Client: The target is a DUF5060 domain-containing protein from the PVC group, possibly just one domain of it.

Target sequence: MDFSMEFPSGPWTGFYNYRNSARKHRMDLVLSFSNHVVSGDGRDDIGPFFIAGRFDETNGECYWTKTYIGGHDVYYRGFREGKGIWGLWELPHESGGFHIWPLGEAEGEQDYESADEPAPVEAVNA

Starting minibinder: LPLSFRELVELMREYIKENGYKFDREEFVAKYGDKFEDHAKNLLKNEEALDELAEQVIERVKKQQ

Structure prediction before any mutation:
Amino acid sequence: MDFSMEFPSGPWTGFYNYRNSARKHRMDLVLSFSNHVVSGDGRDDIGPFFIAGRFDETNGECYWTKTYIGGHDVYYRGFREGKGIWGLWELPHESGGFHIWPLGEAEGEQDYESADEPAPVEAVNA
Amino acid sequence: LPLSFRELVELMREYIKENGYKFDREEFVAKYGDKFEDHAKNLLKNEEALDELAEQVIERVKKQQ
């Protein structure tokens, strides 16, 4: 039985974290996956953002730029595993992880923190 | 054939299982660093990002025991 990786369009939720921190910063997204292009928008504790990138349902890899509105870009790379997508975010001098999943299907990572934590100077670029 | 990002993660998973759930970045890069396609190879140059990925892989390997 052959399965392709599923990338359901619609609302997604999850978190990002800074390297060396267990603190999870919630983010909520609405994503569209079509014709190897992923796009959408979302919000996290830094602010609203857009998503633009690519995905490959045959191997589950995806890559996108998160662009904060009025702000900066953050590069994301990840892949489908289980119910969600996980991987890394990167800036020139900072990096961390992320894990997102479709809203309403997954009770994935259950231990994410409030988005109220003040951002350190380095976090402004996440 | 150059290896992709997913293949990097799978090699890292195997390396971690074979090495007691630990990741030696310098050893891993020395052993595999020239085998990846360009965008995966760029990750190998980012020591902090590579270590973050390894931490996530270690966690996931332990959960799958």
């Amino acid at each position: 039985m052959d399965f392709s990786m599923e990338f359901p369009s619609g609302p997604w939720t999850g978190f990002y974290n800074y390297r060396n921190s267990a603190r999870k910063h919630r983010m909520d997204l609405v994503l569209s996956f079509s014709n190897h292009v992923v796009s959408g928008d979302g919000r996290d504790d830094i602010g609203p953002f857009f998503i633009a990138g690519r995905f490959d349902e045959t191997n589950g890899e995806c890559y996108w730029t998160k662009t904060y509105i009025g702000g900066h870009d953050v590069y994301y790379r990840g892949f489908r595993e289980g119910k969600g997508i996980w991987g890394l975010w990167e800036l020139p001098h900072e990096s961390g992880g992320f894990h997102i999943w479709p809203l309403g299907e997954a009770e994935g990572e259950q231990d994410y923190e409030s988005a109220d934590e003040p951002a350190p100077v380095e976090a402004v670029n996440a | 054939l150059p290896l992709s990002f997913r293949e990097l993660v799978e090699l890292m998973r195997e390396y971690i299982k074979e090495n007691g759930y630990k990741f030696d970045r310098e050893e891993f890069v020395a052993k595999y660093g020239d085998k990846f396609e360009d965008h995966a190879k760029n990750l190998l140059k980012n020591e902090e990002a590579l270590d973050e990925l390894a931490e996530q892989v270690i966690e996931r390997v332990k959960k799958q025991q």

Consultant: Every structure and binding outcome here is a prediction; nothing comes from measurement.

Client: The binder's Glu48, in helix 4, rests against the target's Arg19. Does E48I make the binder stickier?

Consultant: Yes, it is predicted to be stickier. Ile48 lies against the target's His93 and Glu94, while the binder's Glu55 forms a salt bridge with Arg19. A branched hydrocarbon probably suits the surface near Glu94 better than another acid. This variant becomes the parent, the design that further mutations build on.

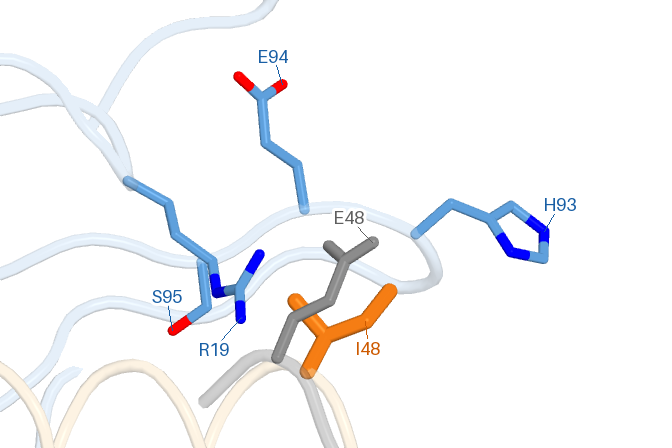
E48I with the target's Arg19, His93, Glu94 and Ser95, showing the old side chain in gray, the new in orange and target residues in blue. In every panel, a dashed line is a polar contact in that particular model; the text follows the consensus of the predictions, so the two can differ.

Client: His39, in binder helix 3, touches the target's Tyr63 and hydrogen-bonds to Tyr75 and, through its backbone, to Arg77. Does H39R improve complementarity?

Consultant: Yes, predicted binding improves, and Arg39 is carried forward. It keeps the Tyr63 contact and backbone bond but loses the bond to Tyr75. Arginine can lie favorably along an aromatic ring, though the contacts alone don't explain the gain.

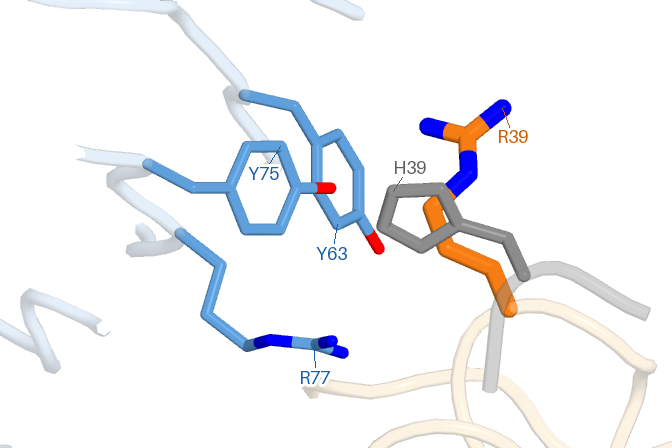
H39R with the target's Tyr63, Tyr75 and Arg77.

Client: The binder's loop residue Asn46 hydrogen-bonds to the target's Glu90, while Lys63 has no lasting contact. Is N46H with K63H likely to gain or lose affinity?

Consultant: It is predicted to lose affinity. His46 still bonds to Glu90, also presses against it, and adds a bond to the target's Leu91 backbone; the binder's His63 makes no stable contact. These contacts don't account for the loss, and neither mutation can be singled out.

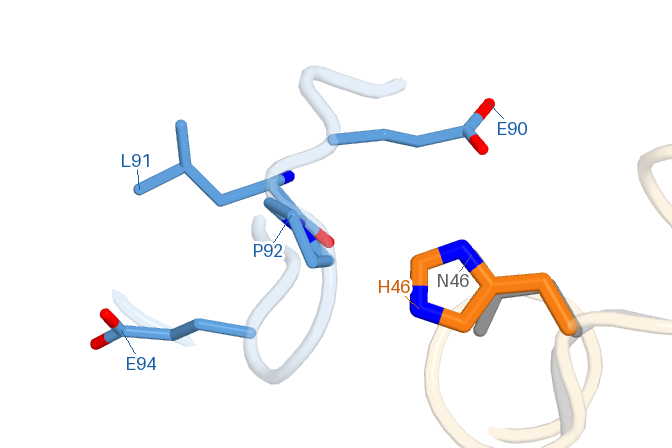
N46H with the target's Glu90, Leu91, Pro92 and Glu94.

Client: In the parent's helix 4, Ile48 now touches the target's Ser95, Ala49 touches Glu90, and Arg60 lies against Trp86. Would a variant with I48A, A49T and R60V outcompete the parent?

Consultant: No, it is expected to lose badly, and no reliable bound arrangement emerges. Shortening residues 48 and 60 may remove packing, while threonine may crowd position 49. Their separate effects are unknown.

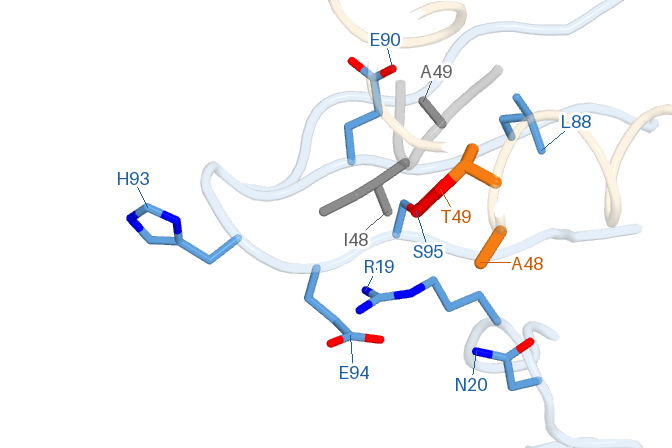
I48A and A49T with the target's Arg19, Glu90, His93, Glu94 and Ser95.

Client: Does I48H alone, replacing that isoleucine beside the target's Ser95, make the binder stickier?

Consultant: No, it is modelled as less sticky. His48 rests against the target's Arg19 instead, as the original glutamate does. Both polar residues fare worse than isoleucine, suggesting that nonpolar packing along the target's His93 to Ser95 stretch is more useful.

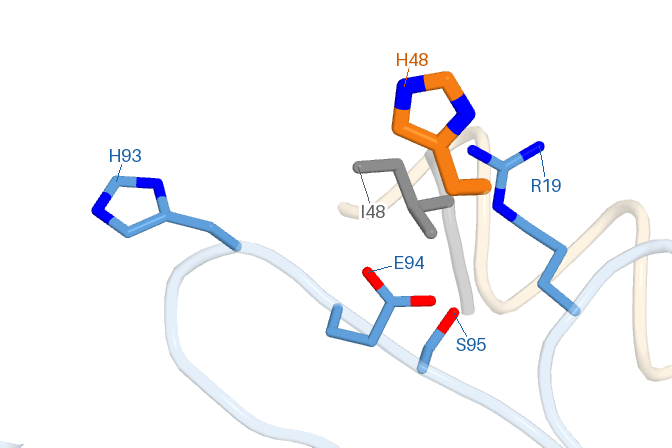
I48H with the target's Arg19, His93, Glu94 and Ser95.

Client: The binder's Asn46 bonds to the target's Glu90, and its Glu55 now only grazes Arg19 and Asn20. Do N46T and E55V improve complementarity?

Consultant: No, computed binding worsens sharply. Neither new residue holds a contact. The binder's Ile48 also leaves Ser95, and its Asp51 loses a salt bridge with Arg19. Losing the Glu90 bond and an acid near Arg19 could both unsettle this end of helix 4.

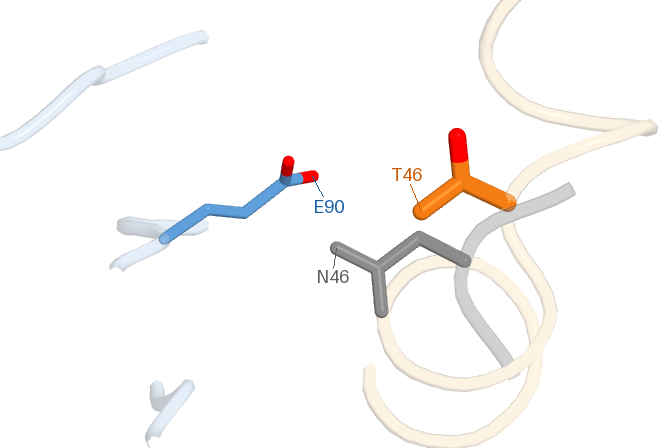
N46T with the target's Glu90.

Client: Leu53, in binder helix 4, nestles against the target's Trp86 and Leu88. How would you assess L53F for affinity?

Consultant: A large loss is predicted, with no dependable placement on the target. Phenylalanine is also hydrophobic, so the likely problem is shape: its larger, rigid ring may not fit where leucine does.

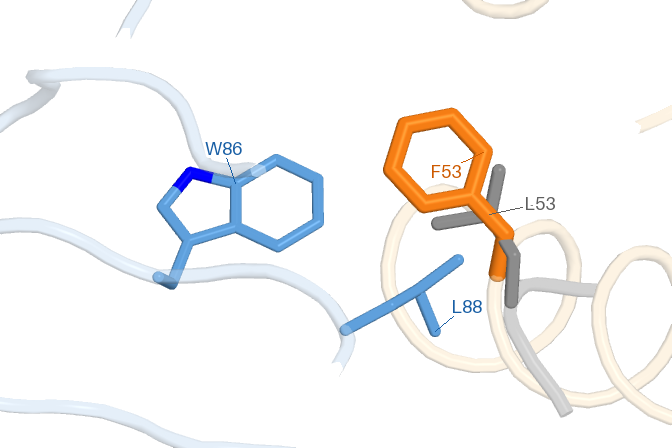
L53F with the target's Trp86 and Leu88.

Client: Phe5, in binder helix 1, covers the target's Arg77, Gly78 and Phe79, and its backbone bonds to Glu61. Would F5Y outcompete the parent?

Consultant: No, the prediction puts it far behind. Tyr5 keeps the other contacts but loses Gly78. Glycine lets a ring come close to the target's backbone, and this snug spot probably has little room for an added hydroxyl.

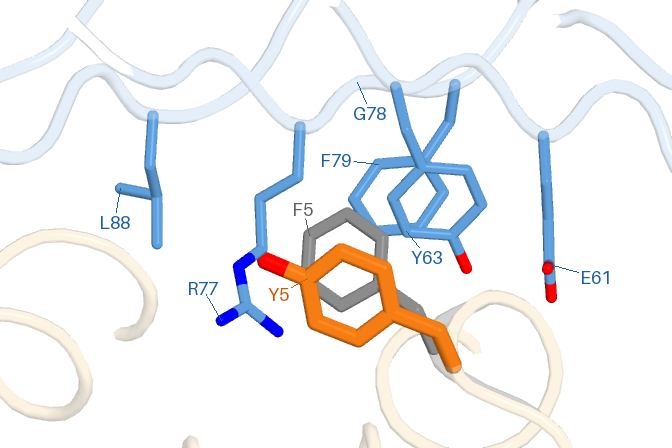
F5Y with the target's Glu61, Arg77, Gly78 and Phe79.

Client: The binder's loop residue Glu37 sits near a like charge, the target's Glu61. Does E37A make it stickier?

Consultant: No, it is predicted to be less sticky. Ala37 has no persistent target contact. Removing the repulsion might be expected to help, so the interface doesn't explain this result; the glutamate may support the binder's own structure.

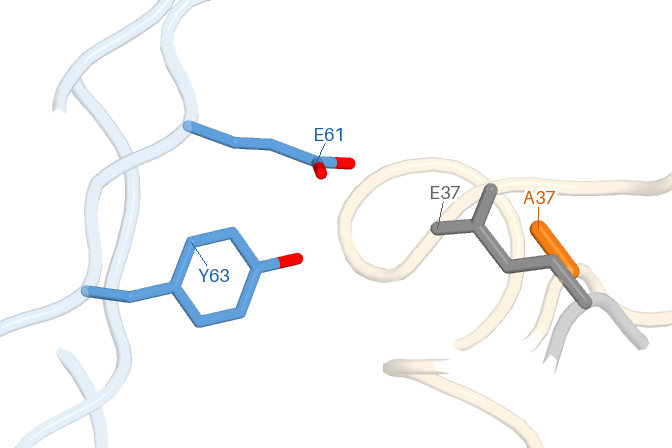
E37A with the target's Glu61 and Tyr63.

Client: The binder's Arg6 bonds to the backbones of the target's Asn59 and Arg80, lies against Glu61 and Phe79, and bonds to Glu61 through its own backbone. Its Ala49 touches Glu90. Do R6N and A49Y improve the fit?

Consultant: No, predicted binding is much worse, and the complex has no trustworthy arrangement. Asparagine is probably too short to reproduce arginine's bonds, and tyrosine may be too bulky at position 49. Either could be responsible.

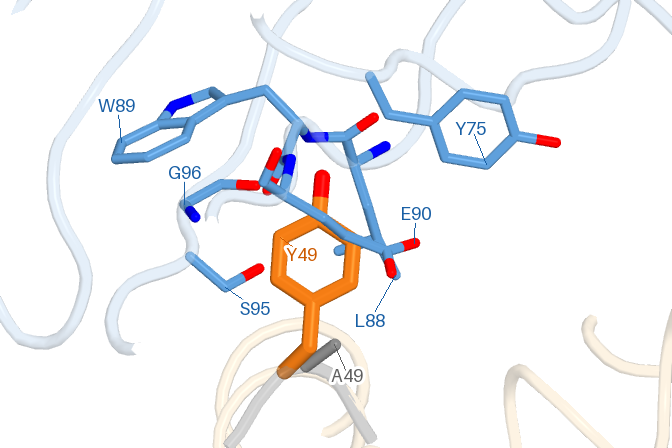
A49Y, laid onto the parent's pose, with the target's Tyr75, Leu88, Glu90 and Ser95.

Client: The binder's Phe5 covers the target's Arg77 to Phe79, Arg39 leans on Tyr63, and Asn42 brushes Arg77. Are F5W, R39M and N42S together likely to gain or lose affinity?

Consultant: They are expected to lose a great deal. Trp5 spreads onto Glu61 and Tyr63, Met39 keeps the backbone bond to Arg77 but loses Tyr63, and Ser42 still only brushes Arg77. The binder's Leu43 also comes off Arg77. The larger ring may displace helix 3, though the mutations can't be separated.

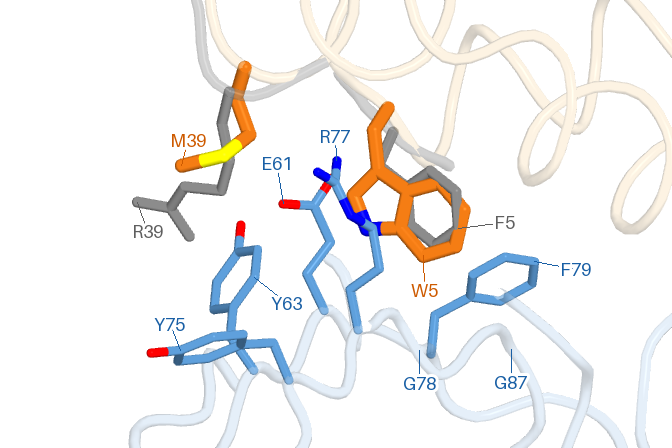
F5W and R39M with the target's Glu61, Tyr63, Arg77, Gly78 and Phe79.

Client: Would R6L alone, replacing the arginine that bonds to the target's Asn59 and Arg80 backbones, outcompete the parent?

Consultant: No, it is predicted to lose by a wide margin. Leu6 touches the target's Asn59, Glu61 and Phe79 and keeps the backbone bond to Glu61, but its side chain cannot donate hydrogen bonds. The binder's Ile48 also loses Ser95. Packing alone apparently cannot replace arginine's polar anchoring.

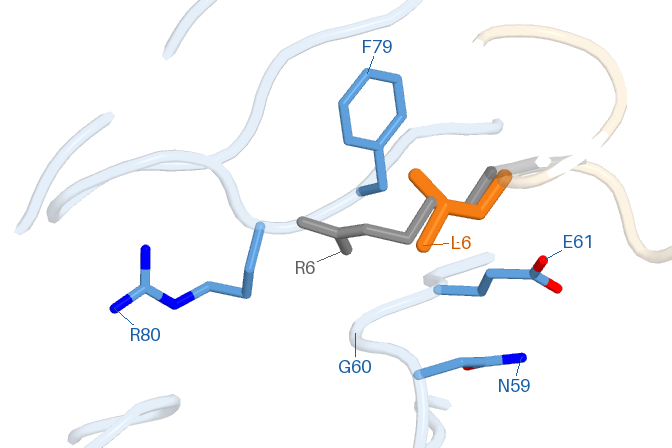
R6L with the target's Asn59, Glu61, Phe79 and Arg80.

Client: The binder's Arg39 lies on the target's Tyr63 and has a backbone bond to Arg77. Does R39T make it stickier?

Consultant: No, it is computed to be less sticky. Thr39 retains the backbone bond but no longer touches Tyr63. Its short side chain probably lacks the reach.

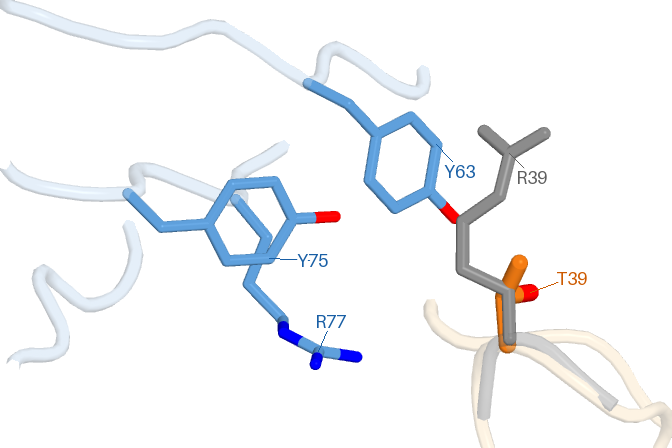
R39T with the target's Tyr63, Tyr75 and Arg77.

Client: Ser4, just before binder helix 1, hydrogen-bonds to the target's Glu61. Does S4N improve complementarity when paired with R39E, at the residue touching the target's Tyr63?

Consultant: No, modelled binding worsens. Asn4 touches Glu61 without the hydrogen bond. Glu39 keeps arginine's contacts and adds a bond to Tyr75 and a salt bridge with Arg77. Those additions look attractive, but losing serine's bond or putting another acid near Glu61 may outweigh them.

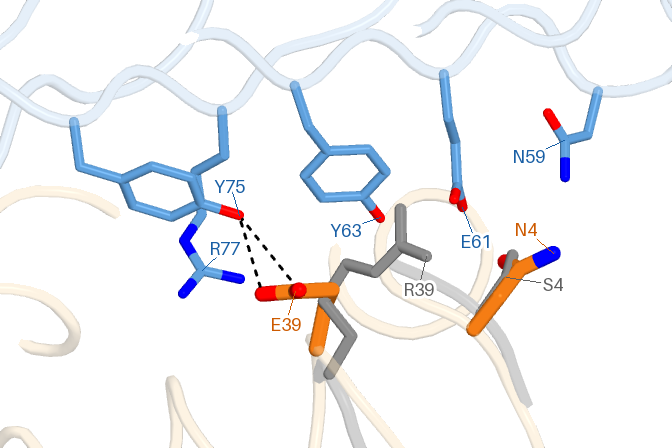
S4N and R39E with the target's Glu61, Tyr63, Tyr75 and Arg77.

Client: The binder's Arg6 grips the target's backbone at Asn59 and Arg80, Glu55 skims Arg19 and Asn20, and Arg60 rests on Trp86. What is your assessment of R6L with E55D and R60M?

Consultant: A steep drop in affinity is predicted, with no convincing bound structure. R6L does very poorly alone and could be enough to explain this, so we learn little about the other mutations.

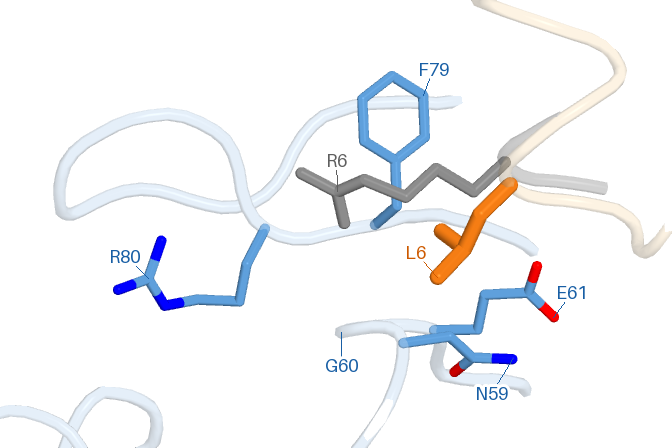
R6L, laid onto the parent's pose, with the target's Asn59, Glu61, Phe79 and Arg80.

Client: In binder helix 4, Glu52 touches the target's Arg19, Leu88 and Gly96 and bonds to the Gly97 backbone. Gln56 touches Trp86 and bonds to the Gly87 backbone. Would E52T with Q56L outcompete the parent?

Consultant: Yes, it plausibly would in the prediction, and it becomes the new parent. Thr52 meets Arg19, Ser95 and Gly96, while Leu56 covers Gly97. Both hydrogen bonds go, but less polar side chains may suit this glycine-rich strand because they cost less to strip of water. The credit belongs to the pair.

Packing shifts elsewhere too. The binder's Phe5 gains the target's Leu88, Glu55 settles against Arg19, and Ile48 trades Ser95 for Glu94, while Leu43 loses Leu88 and Leu53 loses Trp86.

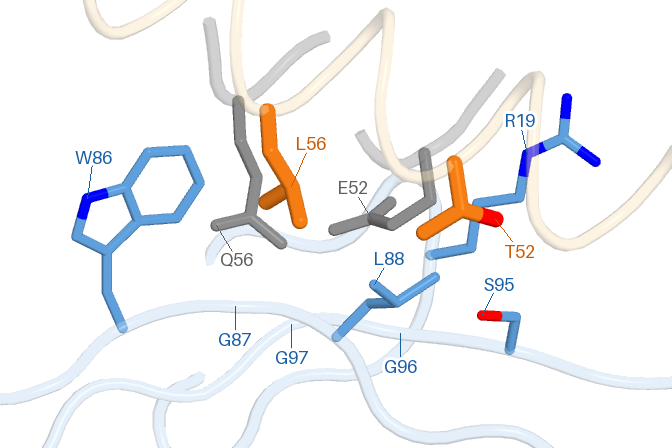
E52T and Q56L with the target's Arg19, Trp86, Gly87, Leu88, Ser95, Gly96 and Gly97.

Client: Gln64, near the binder's C-terminus, has no lasting target contact. Does Q64A make it stickier?

Consultant: No, it is predicted to be about equally sticky. Ala64 is likewise out of contact, which probably explains the indifference. The parent keeps Gln64.

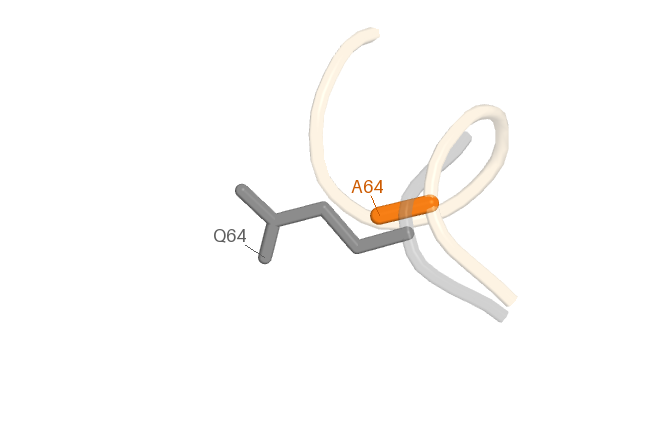
Q64A, with no target residue near enough to draw.

Client: Its neighbor Lys63 also lacks a stable contact. Does K63A improve complementarity?

Consultant: No, predicted binding is essentially unchanged, so Lys63 stays. Ala63 doesn't engage the target either, suggesting that this tip of helix 4 contributes little.

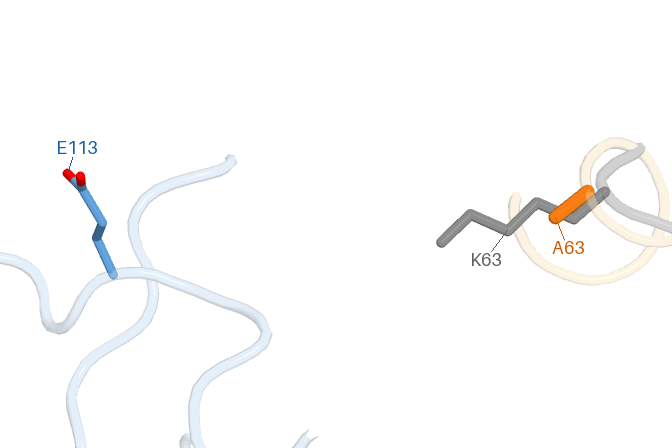
K63A with the target's Glu113.

Client: The binder's loop residues Tyr21 and Phe36 make no sustained target contact, and Ala40, in helix 3, just grazes the target's Arg77. Are Y21L, F36V and A40N together likely to gain or lose affinity?

Consultant: They are predicted to gain affinity, and all are kept. Asn40 hydrogen-bonds to Arg77, and the binder's Asn42 now does too. Thr52 gains the target's Leu88 as Phe5 loses it, and the binder's Glu10 comes near the like-charged Glu81. Asparagine's amide oxygen is a plausible partner for arginine, but Leu21 and Val36, though still out of contact, may help by adjusting the binder's fold.

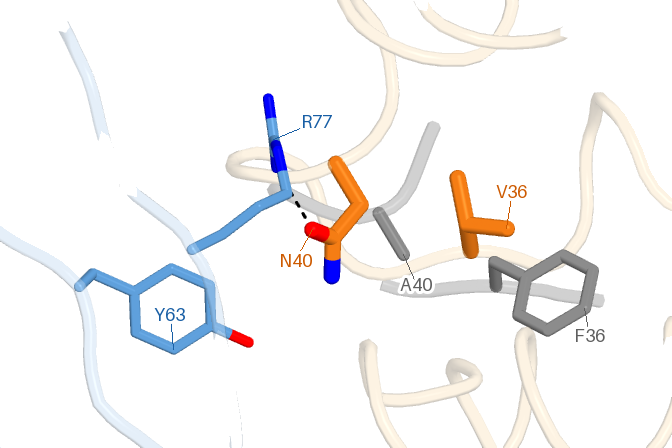
A40N and F36V with the target's Tyr63 and Arg77.

Client: Which design is best overall?

Consultant: That last variant, carrying Y21L, F36V, H39R, A40N, E48I, E52T and Q56L. It is predicted to bind far better than the starting design, with a confidently modelled interface.

Final sequence: LPLSFRELVELMREYIKENGLKFDREEFVAKYGDKVEDRNKNLLKNEIALDTLAELVIERVKKQQ

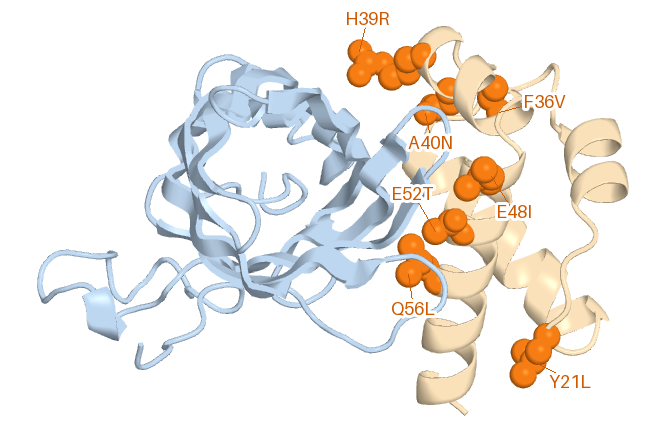
The final complex, with the target in pale blue, the binder in pale orange and side chains that differ from the start as orange spheres.

Client: What does this target want from a binder?

Consultant: The predictions favor an anchor at the start of helix 1: phenylalanine at binder position 5 over the target's Arg77 to Phe79, and arginine at 6 bonding to the Asn59 and Arg80 backbones. Ser4 bonds to the target's Glu61 alongside. In helix 3, they favor arginine at 39 against the target's Tyr63 and, less certainly, asparagines at 40 and 42 facing Arg77.

In helix 4, they favor isoleucine at 48 by the target's His93 and Glu94, leucine at 53 against Leu88, and the Thr52 and Leu56 pair along Ser95 to Gly97. The best design also retains Asn46, a small Ala49, and salt bridges from Glu55 to the target's Arg19 and from Arg13 and Arg60 to its Glu81, though their individual value is unresolved.

The predictions argue against larger rings at binder positions 5 and 53, giving up arginine at 6, shortening residue 39, polar residues at 48, and trimming Glu37 to alanine merely to remove its charge. Positions 63 and 64 tolerate alanine but gain nothing from it.